How does an antibody grip a surface where acidic and basic side chains lie close together, interspersed with small nonpolar patches? A charge that suits one neighbor may repel the next, and any polar group that gets buried needs a partner to replace the water it loses. This is the problem posed by a site made mostly of strands and loops on an EfeO-type cupredoxin-like domain-containing protein from Actinomycetota.

The target sequence is: MKIRKCTGIVMAALLLISCGGSAEKKAVAPPMDGVVRVTTYDSQKFDAEMYEAEEGLVKIEYLLDGFQSHTLVIEGMEDDFKLEVGDEKTALGEIELKAGRYILYCDIAGHRTSGMEAKLLVS

The starting binder is an antibody Fv: VH: QVQLKESGPGLVAPSQSLSITCTVSGFSLTGHAVNWIRQPPGKGLEWLGMIRVGGKTFYNSALKSRLSITKDNSKSQVFLKMNSLQTDDTARYYCARENQLEPGQYGIDYWGQGTLVTVSA VL: DIQMTQTTSSLSASLGDRVTISCRASHDIEGFLNWYQQKPDGTLKLLIYYAKKLVSGVPSRFSGSGSGTDYSLTISNLEQEDVATYFCQQDYGTSDTFGGGTKLEIK

Folding the sequences together gives this model.
Amino acid sequence: MKIRKCTGIVMAALLLISCGGSAEKKAVAPPMDGVVRVTTYDSQKFDAEMYEAEEGLVKIEYLLDGFQSHTLVIEGMEDDFKLEVGDEKTALGEIELKAGRYILYCDIAGHRTSGMEAKLLVS
Amino acid sequence: QVQLKESGPGLVAPSQSLSITCTVSGFSLTGHAVNWIRQPPGKGLEWLGMIRVGGKTFYNSALKSRLSITKDNSKSQVFLKMNSLQTDDTARYYCARENQLEPGQYGIDYWGQGTLVTVSA
Amino acid sequence: DIQMTQTTSSLSASLGDRVTISCRASHDIEGFLNWYQQKPDGTLKLLIYYAKKLVSGVPSRFSGSGSGTDYSLTISNLEQEDVATYFCQQDYGTSDTFGGGTKLEIK
């Protein structure tokens, strides 16, 4: 779990109001360049049907907006890549991928059939 | 030996529904997506839709409102239902296996023989 | 859906010829293109995947080329058994659309 710290004492009280919000539900910074962000929810879905990455070392950031535990694996590579979110709302991982079409899914029983599956195009 | 076999009604009256069963052997539906493709006599191939390993379905956008693809992994069967048939739905209907040939690279590597469905008044 | 166009619907060539069949996508499909052979008896077979990769057991006289929106299947040293219709198919998007096919005959 990443914990955001409010930094600095600023004469403007607006900073403290912003830091007092829910860490799980705060708008986060935009994804870093070259990182694929996959957001998941208690409704057992991902935020997109398709993600894109460049060939080579693919970095994936998995975010939970909610409370239900989820995993992220790659079909056919489940032993090589797995991210988990739940108590910890963010997980980061990386894997070397050749150009191709990959299927991301949650391997918790029932979650894939509920809709937790998406394509990752690597080119 | 990977095999797919379509079983359908042969002759269907206009406005009726089509149901075709694809029975597979030599592989598991928990490991491979299955596509449905049709070919009208003397014409090209038309992709109808697919069902992925996890059960997620995708359809040809022009036909989506009339199509339903389901499967039963334990019976090794994939089902195609198509509503409101008209004479221009006359075609040979195929089910076909999608395979991962290399990591991230797929193709439809095994096809059934197809079953002819004729829609005639 | 992504449209796939094979402008040549029929092609006639002699035994031993080198023939090229073209396929164009409506969008950049980044090499996610497959080639299929349909024999006159209706039997379908995957020849090429990911634009250029030959399926195991397919004769080496078949090759694929292209990128972006423009792709080709080449058959060198044409043989009688190559009489068939050839289809391209994209699997870039959420659909798997086919080209209209190119029928190859030997004169």

Residues are numbered sequentially along each chain, without an antibody numbering scheme. All structures and outcomes here are computed, so none of the verdicts rests on a measured affinity. Each variant is compared with the parent, the best design up to that point.

What happens with heavy-chain G104K and light-chain Y92R together? The pair is expected to reduce affinity sharply. In the parent, heavy-chain G104 in CDR-H3 makes a backbone hydrogen bond with target R101, while light-chain Y92 in CDR-L3 rests on target L121 and bonds through its backbone to target K119. The variant cannot be placed reliably. Adding positive charges near target R101 and K119 may be unfavorable, but neither substitution can be singled out.

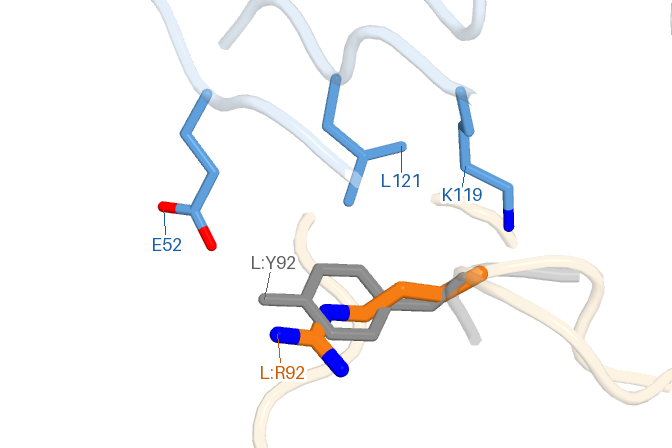
Light-chain Y92R near target E52, K119 and L121, with the variant laid onto the parent's pose and the old side chain gray, the new one orange and target residues blue. Dashes in these pictures mark polar contacts in a single prediction; some don't hold up in repeat predictions, and the text doesn't count them.

How does heavy-chain L101D/P103G, within CDR-H3, fare? It is expected to enhance affinity and becomes the parent. Heavy-chain position 101 has no stable contact before or after. Heavy-chain P103 only grazes target Y102, and the glycine lightly brushes target E75, G76, M77, R101 and Y102. The backbone bond to target R101 passes from heavy-chain G104 to Q105, and heavy-chain R52 moves away from the like charge of target R101 and meets target I103. A more flexible loop may settle better, though the substitutions share the credit.

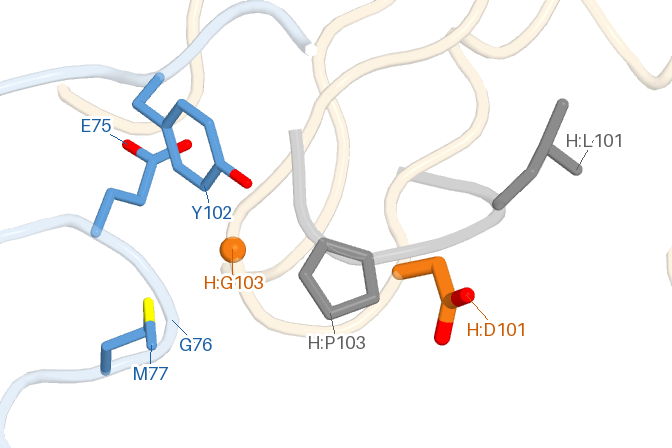
Heavy-chain L101D/P103G with target E75, G76, M77 and Y102.

What does heavy-chain K56R/Y106L do? A large reduction in affinity is predicted. Heavy-chain K56 in CDR-H2 lies against target E117 in this parent, and the arginine forms a salt bridge with target E49 and a hydrogen bond to the target E117 backbone. Heavy-chain Y106 bonds to the backbone of target A99 and covers target G100, whereas leucine keeps no lasting contact. That loss may matter, but the arginine's effect is not isolated. The parent stays.

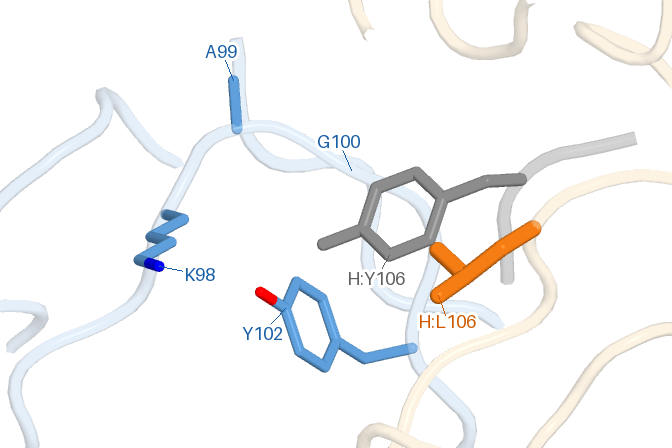
Heavy-chain Y106L with target K98, A99, G100 and Y102.

What is the effect of heavy-chain Q100Y in CDR-H3? This substitution is expected to reduce affinity greatly and is set aside. The glutamine only skims target E75 and G76, and with tyrosine the model finds no dependable binding arrangement. A rigid ring might disturb the loop, but such sparse contacts do not explain the result.

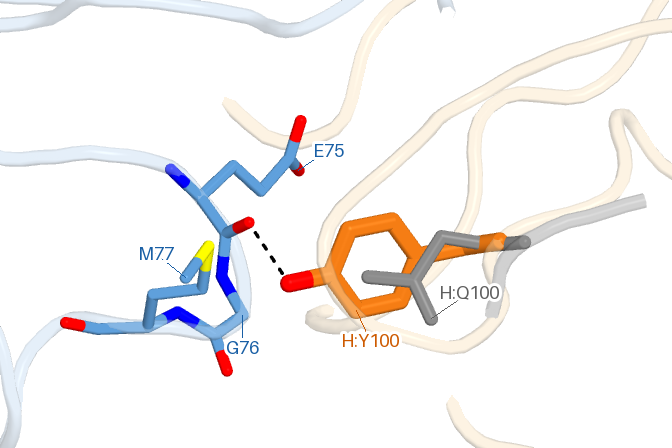
Heavy-chain Q100Y with target E75, G76 and M77.

How about heavy-chain R52K with light-chain G93L? Predicted affinity falls steeply, so neither is kept. Heavy-chain R52 in CDR-H2 forms a salt bridge with target E117 and leans on target I103, despite the nearby positive charge of target K119. Light-chain G93 in CDR-L3 bonds through its backbone to target K119. The variant's placement is uncertain. Lysine keeps the charge but lacks arginine's broad, flat end group, and leucine adds bulk beside a backbone contact, so either could be responsible.

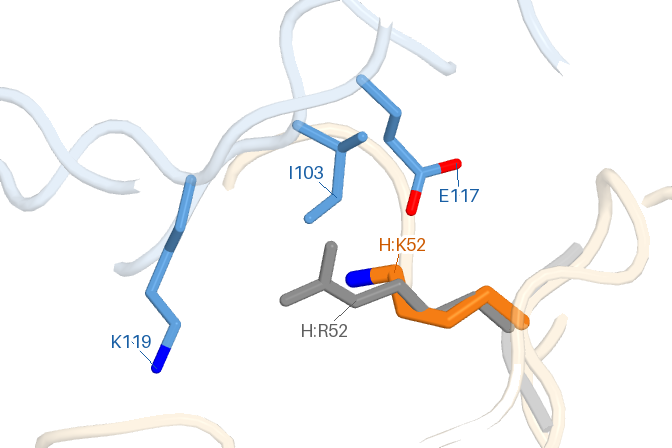
Heavy-chain R52K near target I103, E117 and K119, with the variant laid onto the parent's pose.

What follows from heavy-chain Y106V and light-chain Y50R? Together they are expected to reduce affinity severely, and the parent is retained. The parent's tyrosines meet the same target loop: heavy-chain Y106 at target A99 and G100, and light-chain Y50, in CDR-L2, at target A99 and the nearby S123. No trustworthy complex emerges for the variant. Flat rings plausibly suit these small residues and their exposed backbone, although the two losses cannot be separated.

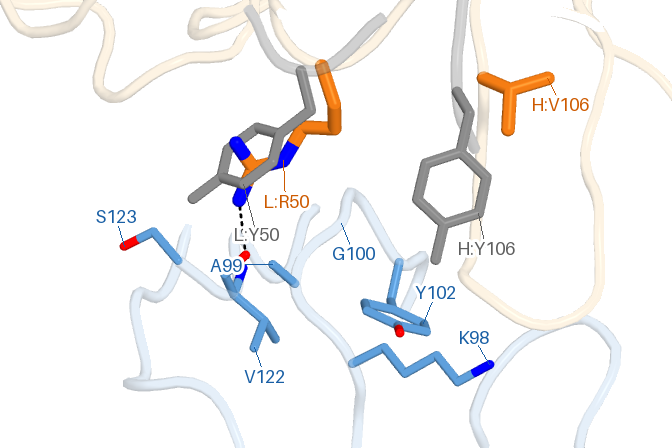
Heavy-chain Y106V and light-chain Y50R with target K98, A99, G100, Y102, V122 and S123.

How does heavy-chain Q105L/Y106T compare? It is expected to leave affinity about unchanged, so the parent stays. At heavy-chain position 105, leucine gives up glutamine's hydrogen bond to target E75, keeps the backbone bond and packing with target R101, and adds contact with target I103. Heavy-chain Q100 now bonds to target E75. The threonine loses the tyrosine's hold on target A99 and G100. Gains may offset losses here, and heavy-chain Y106 is evidently replaceable in at least one setting.

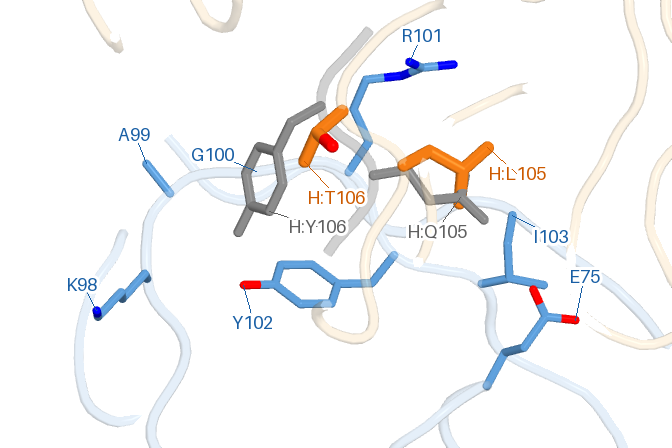
Heavy-chain Q105L/Y106T with target E75, K98, A99, G100, R101, Y102 and I103.

What does the charge reversal light-chain E30K do in CDR-L1? It is expected to enhance affinity, and it is carried forward. The parent's glutamate sits close to target E52, negative against negative. Lysine forms a salt bridge with that same residue. Turning a repulsion into an attraction is the likely explanation, and no other substitution competes for the credit.

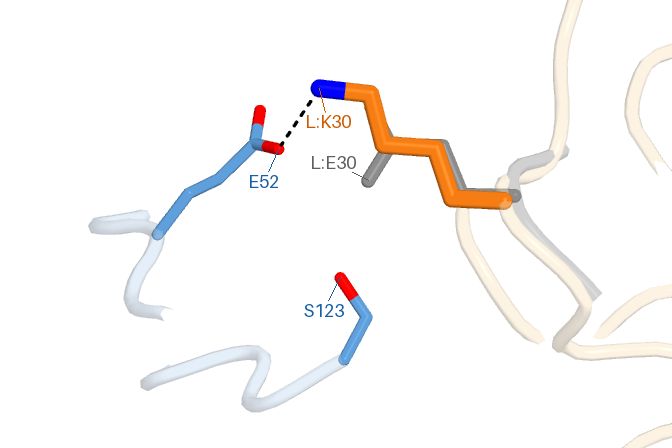
Light-chain E30K with target E52 and S123.

And heavy-chain K56T, on this new parent? The prediction is a large reduction in affinity, and the lysine stays. Here heavy-chain K56 forms a salt bridge with target E49 and lies along target E117. Threonine still touches target E117 and hydrogen-bonds to it, but the bridge is gone. Heavy-chain R52 also gains a salt bridge with target E75 while approaching the positive target R112. A short, neutral side chain seems a poor match for this acidic patch.

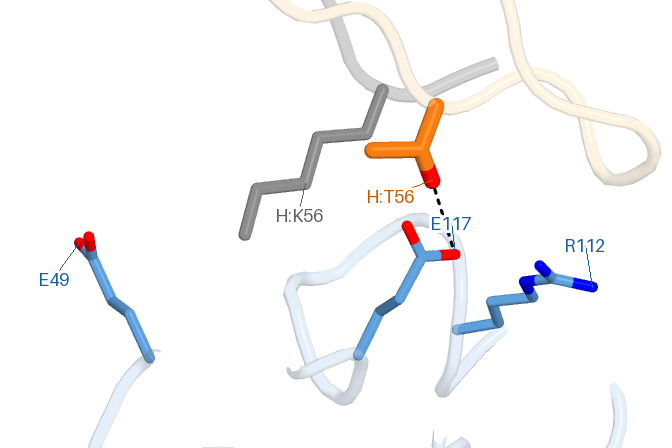
Heavy-chain K56T with target E49, R112 and E117.

What comes of heavy-chain R52F? It is expected to reduce affinity and is not kept. Phenylalanine rests against target E117 and K119, removing the like-charge pairing with K119 but losing arginine's salt bridge to E117 and its contact with target I103. The backbone bond from light-chain Y92 to target K119 disappears too. New contacts from neighboring CDR-H2 residues apparently do not make up for these losses.

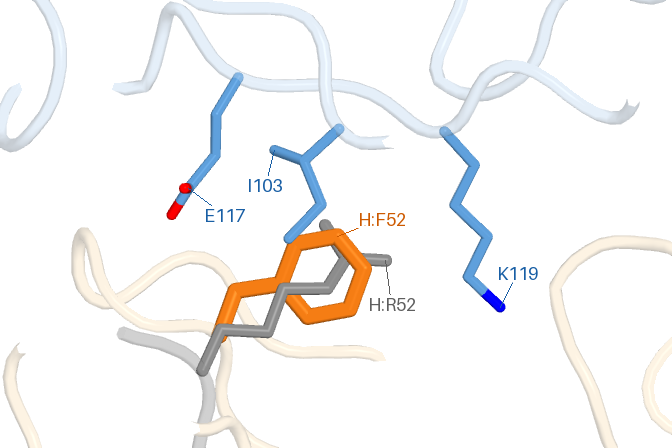
Heavy-chain R52F with target I103, E117 and K119.

How does heavy-chain G104P play out? Affinity is predicted to drop substantially, leaving the parent in place. The glycine makes only glancing contact with target R101 and Y102. Proline sits against target G100 and Y102, but heavy-chain Y106 loses its contact with target G100. Proline restricts the backbone, and this position may need glycine's freedom or small size. That would fit the earlier lysine variant, though it carried another substitution as well.

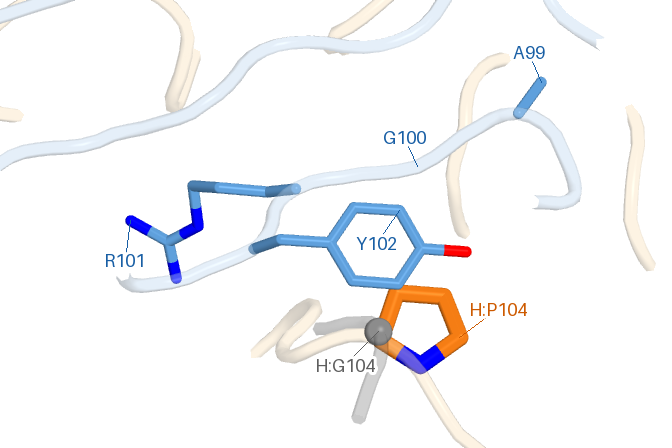
Heavy-chain G104P with target A99, G100, R101 and Y102.

What happens when light-chain D91N neutralizes a charge in CDR-L3? The variant is expected to enhance affinity and takes over as parent. The aspartate forms a salt bridge with target R101. Asparagine stays against that arginine and hydrogen-bonds to it through its own backbone. Meanwhile, light-chain D96 gains a salt bridge with target R101, and heavy-chain E102 gains one with target K98. With heavy-chain E98 also near target R101, removing one acid may ease crowding of negative charge and allow better pairing.

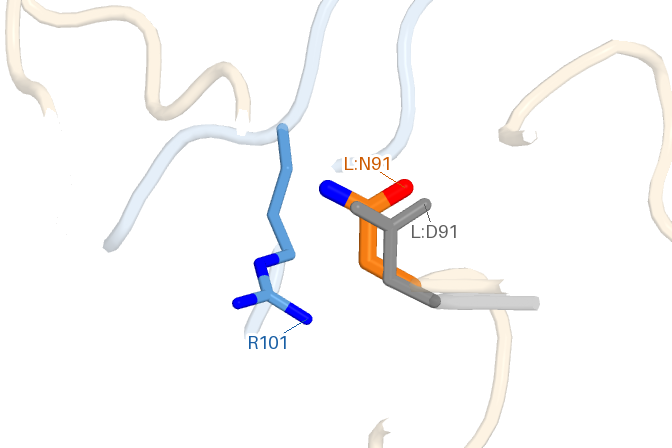
Light-chain D91N with target R101.

What is the result of heavy-chain K56T/E102G? A marked reduction in affinity is expected, and the pair is dropped. The threonine touches target R112 and bonds to target E117, but loses lysine's salt bridge with target E49. In CDR-H3, glycine gives up the glutamate's bridge to target K98 and only brushes target M77 and Y102. Both losses could contribute, and this variant cannot apportion them.

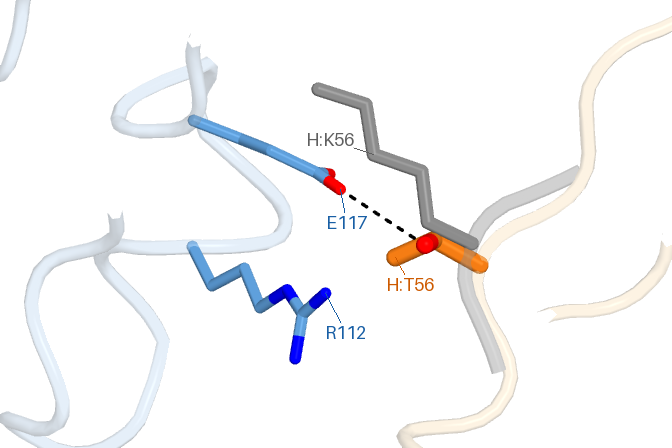
Heavy-chain K56T near target R112 and E117, with the parent laid onto the variant's pose.

How does heavy-chain K56T behave alone on this parent? It too is expected to reduce affinity strongly and is not adopted. Threonine again trades the bridge to target E49 for contact with target R112 and a hydrogen bond to target E117. The links from heavy-chain E102 to target K98 and from the light-chain Y92 backbone to target K119 also vanish. Threonine alone thus suffices for a large predicted loss, leaving the cost of heavy-chain E102G unknown.

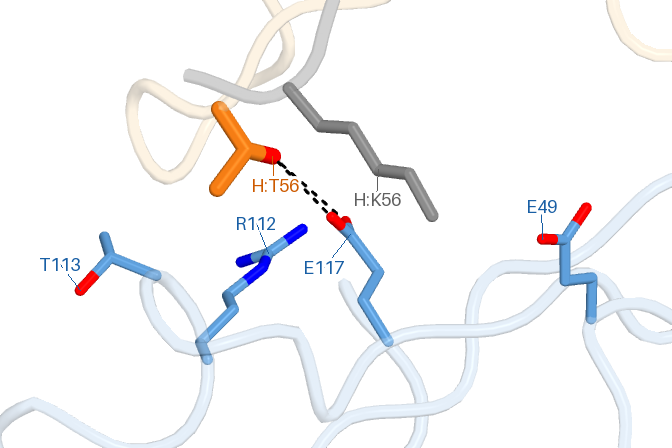
Heavy-chain K56T with target E49, R112, T113 and E117.

What does heavy-chain Q100Y do in the present background? Predicted affinity is much reduced, and the glutamine is retained. Where glutamine grazes target E75 and G76, tyrosine grazes only E75, and heavy-chain Q105 no longer lies against target R101. An indirect effect on the shape of CDR-H3 would fit both tests of this substitution, but the contacts give little firm explanation.

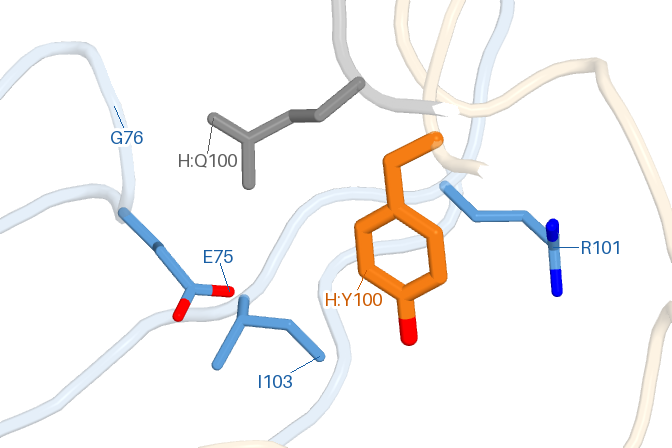
Heavy-chain Q100Y with target E75, G76, R101 and I103.

How does light-chain D96Y in CDR-L3 turn out? It is expected to reduce affinity drastically, so the parent stands. The aspartate forms a salt bridge with target R101, and the tyrosine variant has no reliable modelled position on the target. Losing the charge, adding a bulky ring, or both may disrupt the arrangement around that arginine.

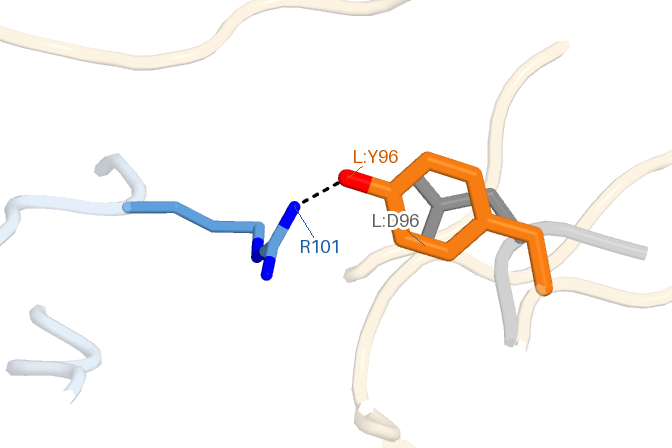
Light-chain D96Y with target R101.

The best design overall combines heavy-chain L101D/P103G with light-chain E30K/D91N. Its interface is modelled with confidence, and its predicted affinity is far better than that of the starting antibody.

Its sequence is: VH: QVQLKESGPGLVAPSQSLSITCTVSGFSLTGHAVNWIRQPPGKGLEWLGMIRVGGKTFYNSALKSRLSITKDNSKSQVFLKMNSLQTDDTARYYCARENQDEGGQYGIDYWGQGTLVTVSA VL: DIQMTQTTSSLSASLGDRVTISCRASHDIKGFLNWYQQKPDGTLKLLIYYAKKLVSGVPSRFSGSGSGTDYSLTISNLEQEDVATYFCQQNYGTSDTFGGGTKLEIK

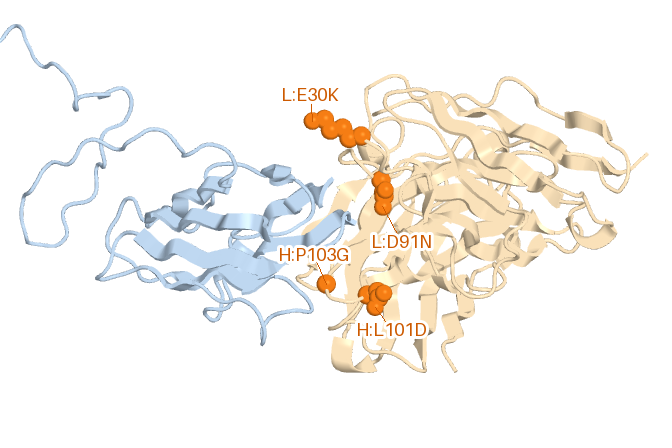
The whole final complex, with the target pale blue, the binder pale orange and the side chains that differ from the start shown as orange spheres.

What, then, does this target want? The predictions favor carefully placed charges. Target R101 is the hub, met by acids at heavy-chain 98 and light-chain 96, a neutral asparagine at light-chain 91, and the backbone and side chain of heavy-chain Q105. The target's acids call for positive partners: light-chain K30 for target E52, heavy-chain K56 for target E49, and heavy-chain R52 for target E117. Heavy-chain E102 pairs with target K98, though its worth is not isolated.

Around these charges, the best model lays the rings of light-chain F32, Y50 and Y92 and heavy-chain Y106 over target A99, G100, L121 and S123, while the backbone of light-chain Y92 and G93 holds target K119. In CDR-H3, the predictions favor heavy-chain D101 and G103 as a pair, with Q100 and G104 retained. They argue against an acid facing target E52, threonine at heavy-chain 56, phenylalanine at heavy-chain 52, proline at heavy-chain 104, and tyrosine at heavy-chain 100 or light-chain 96.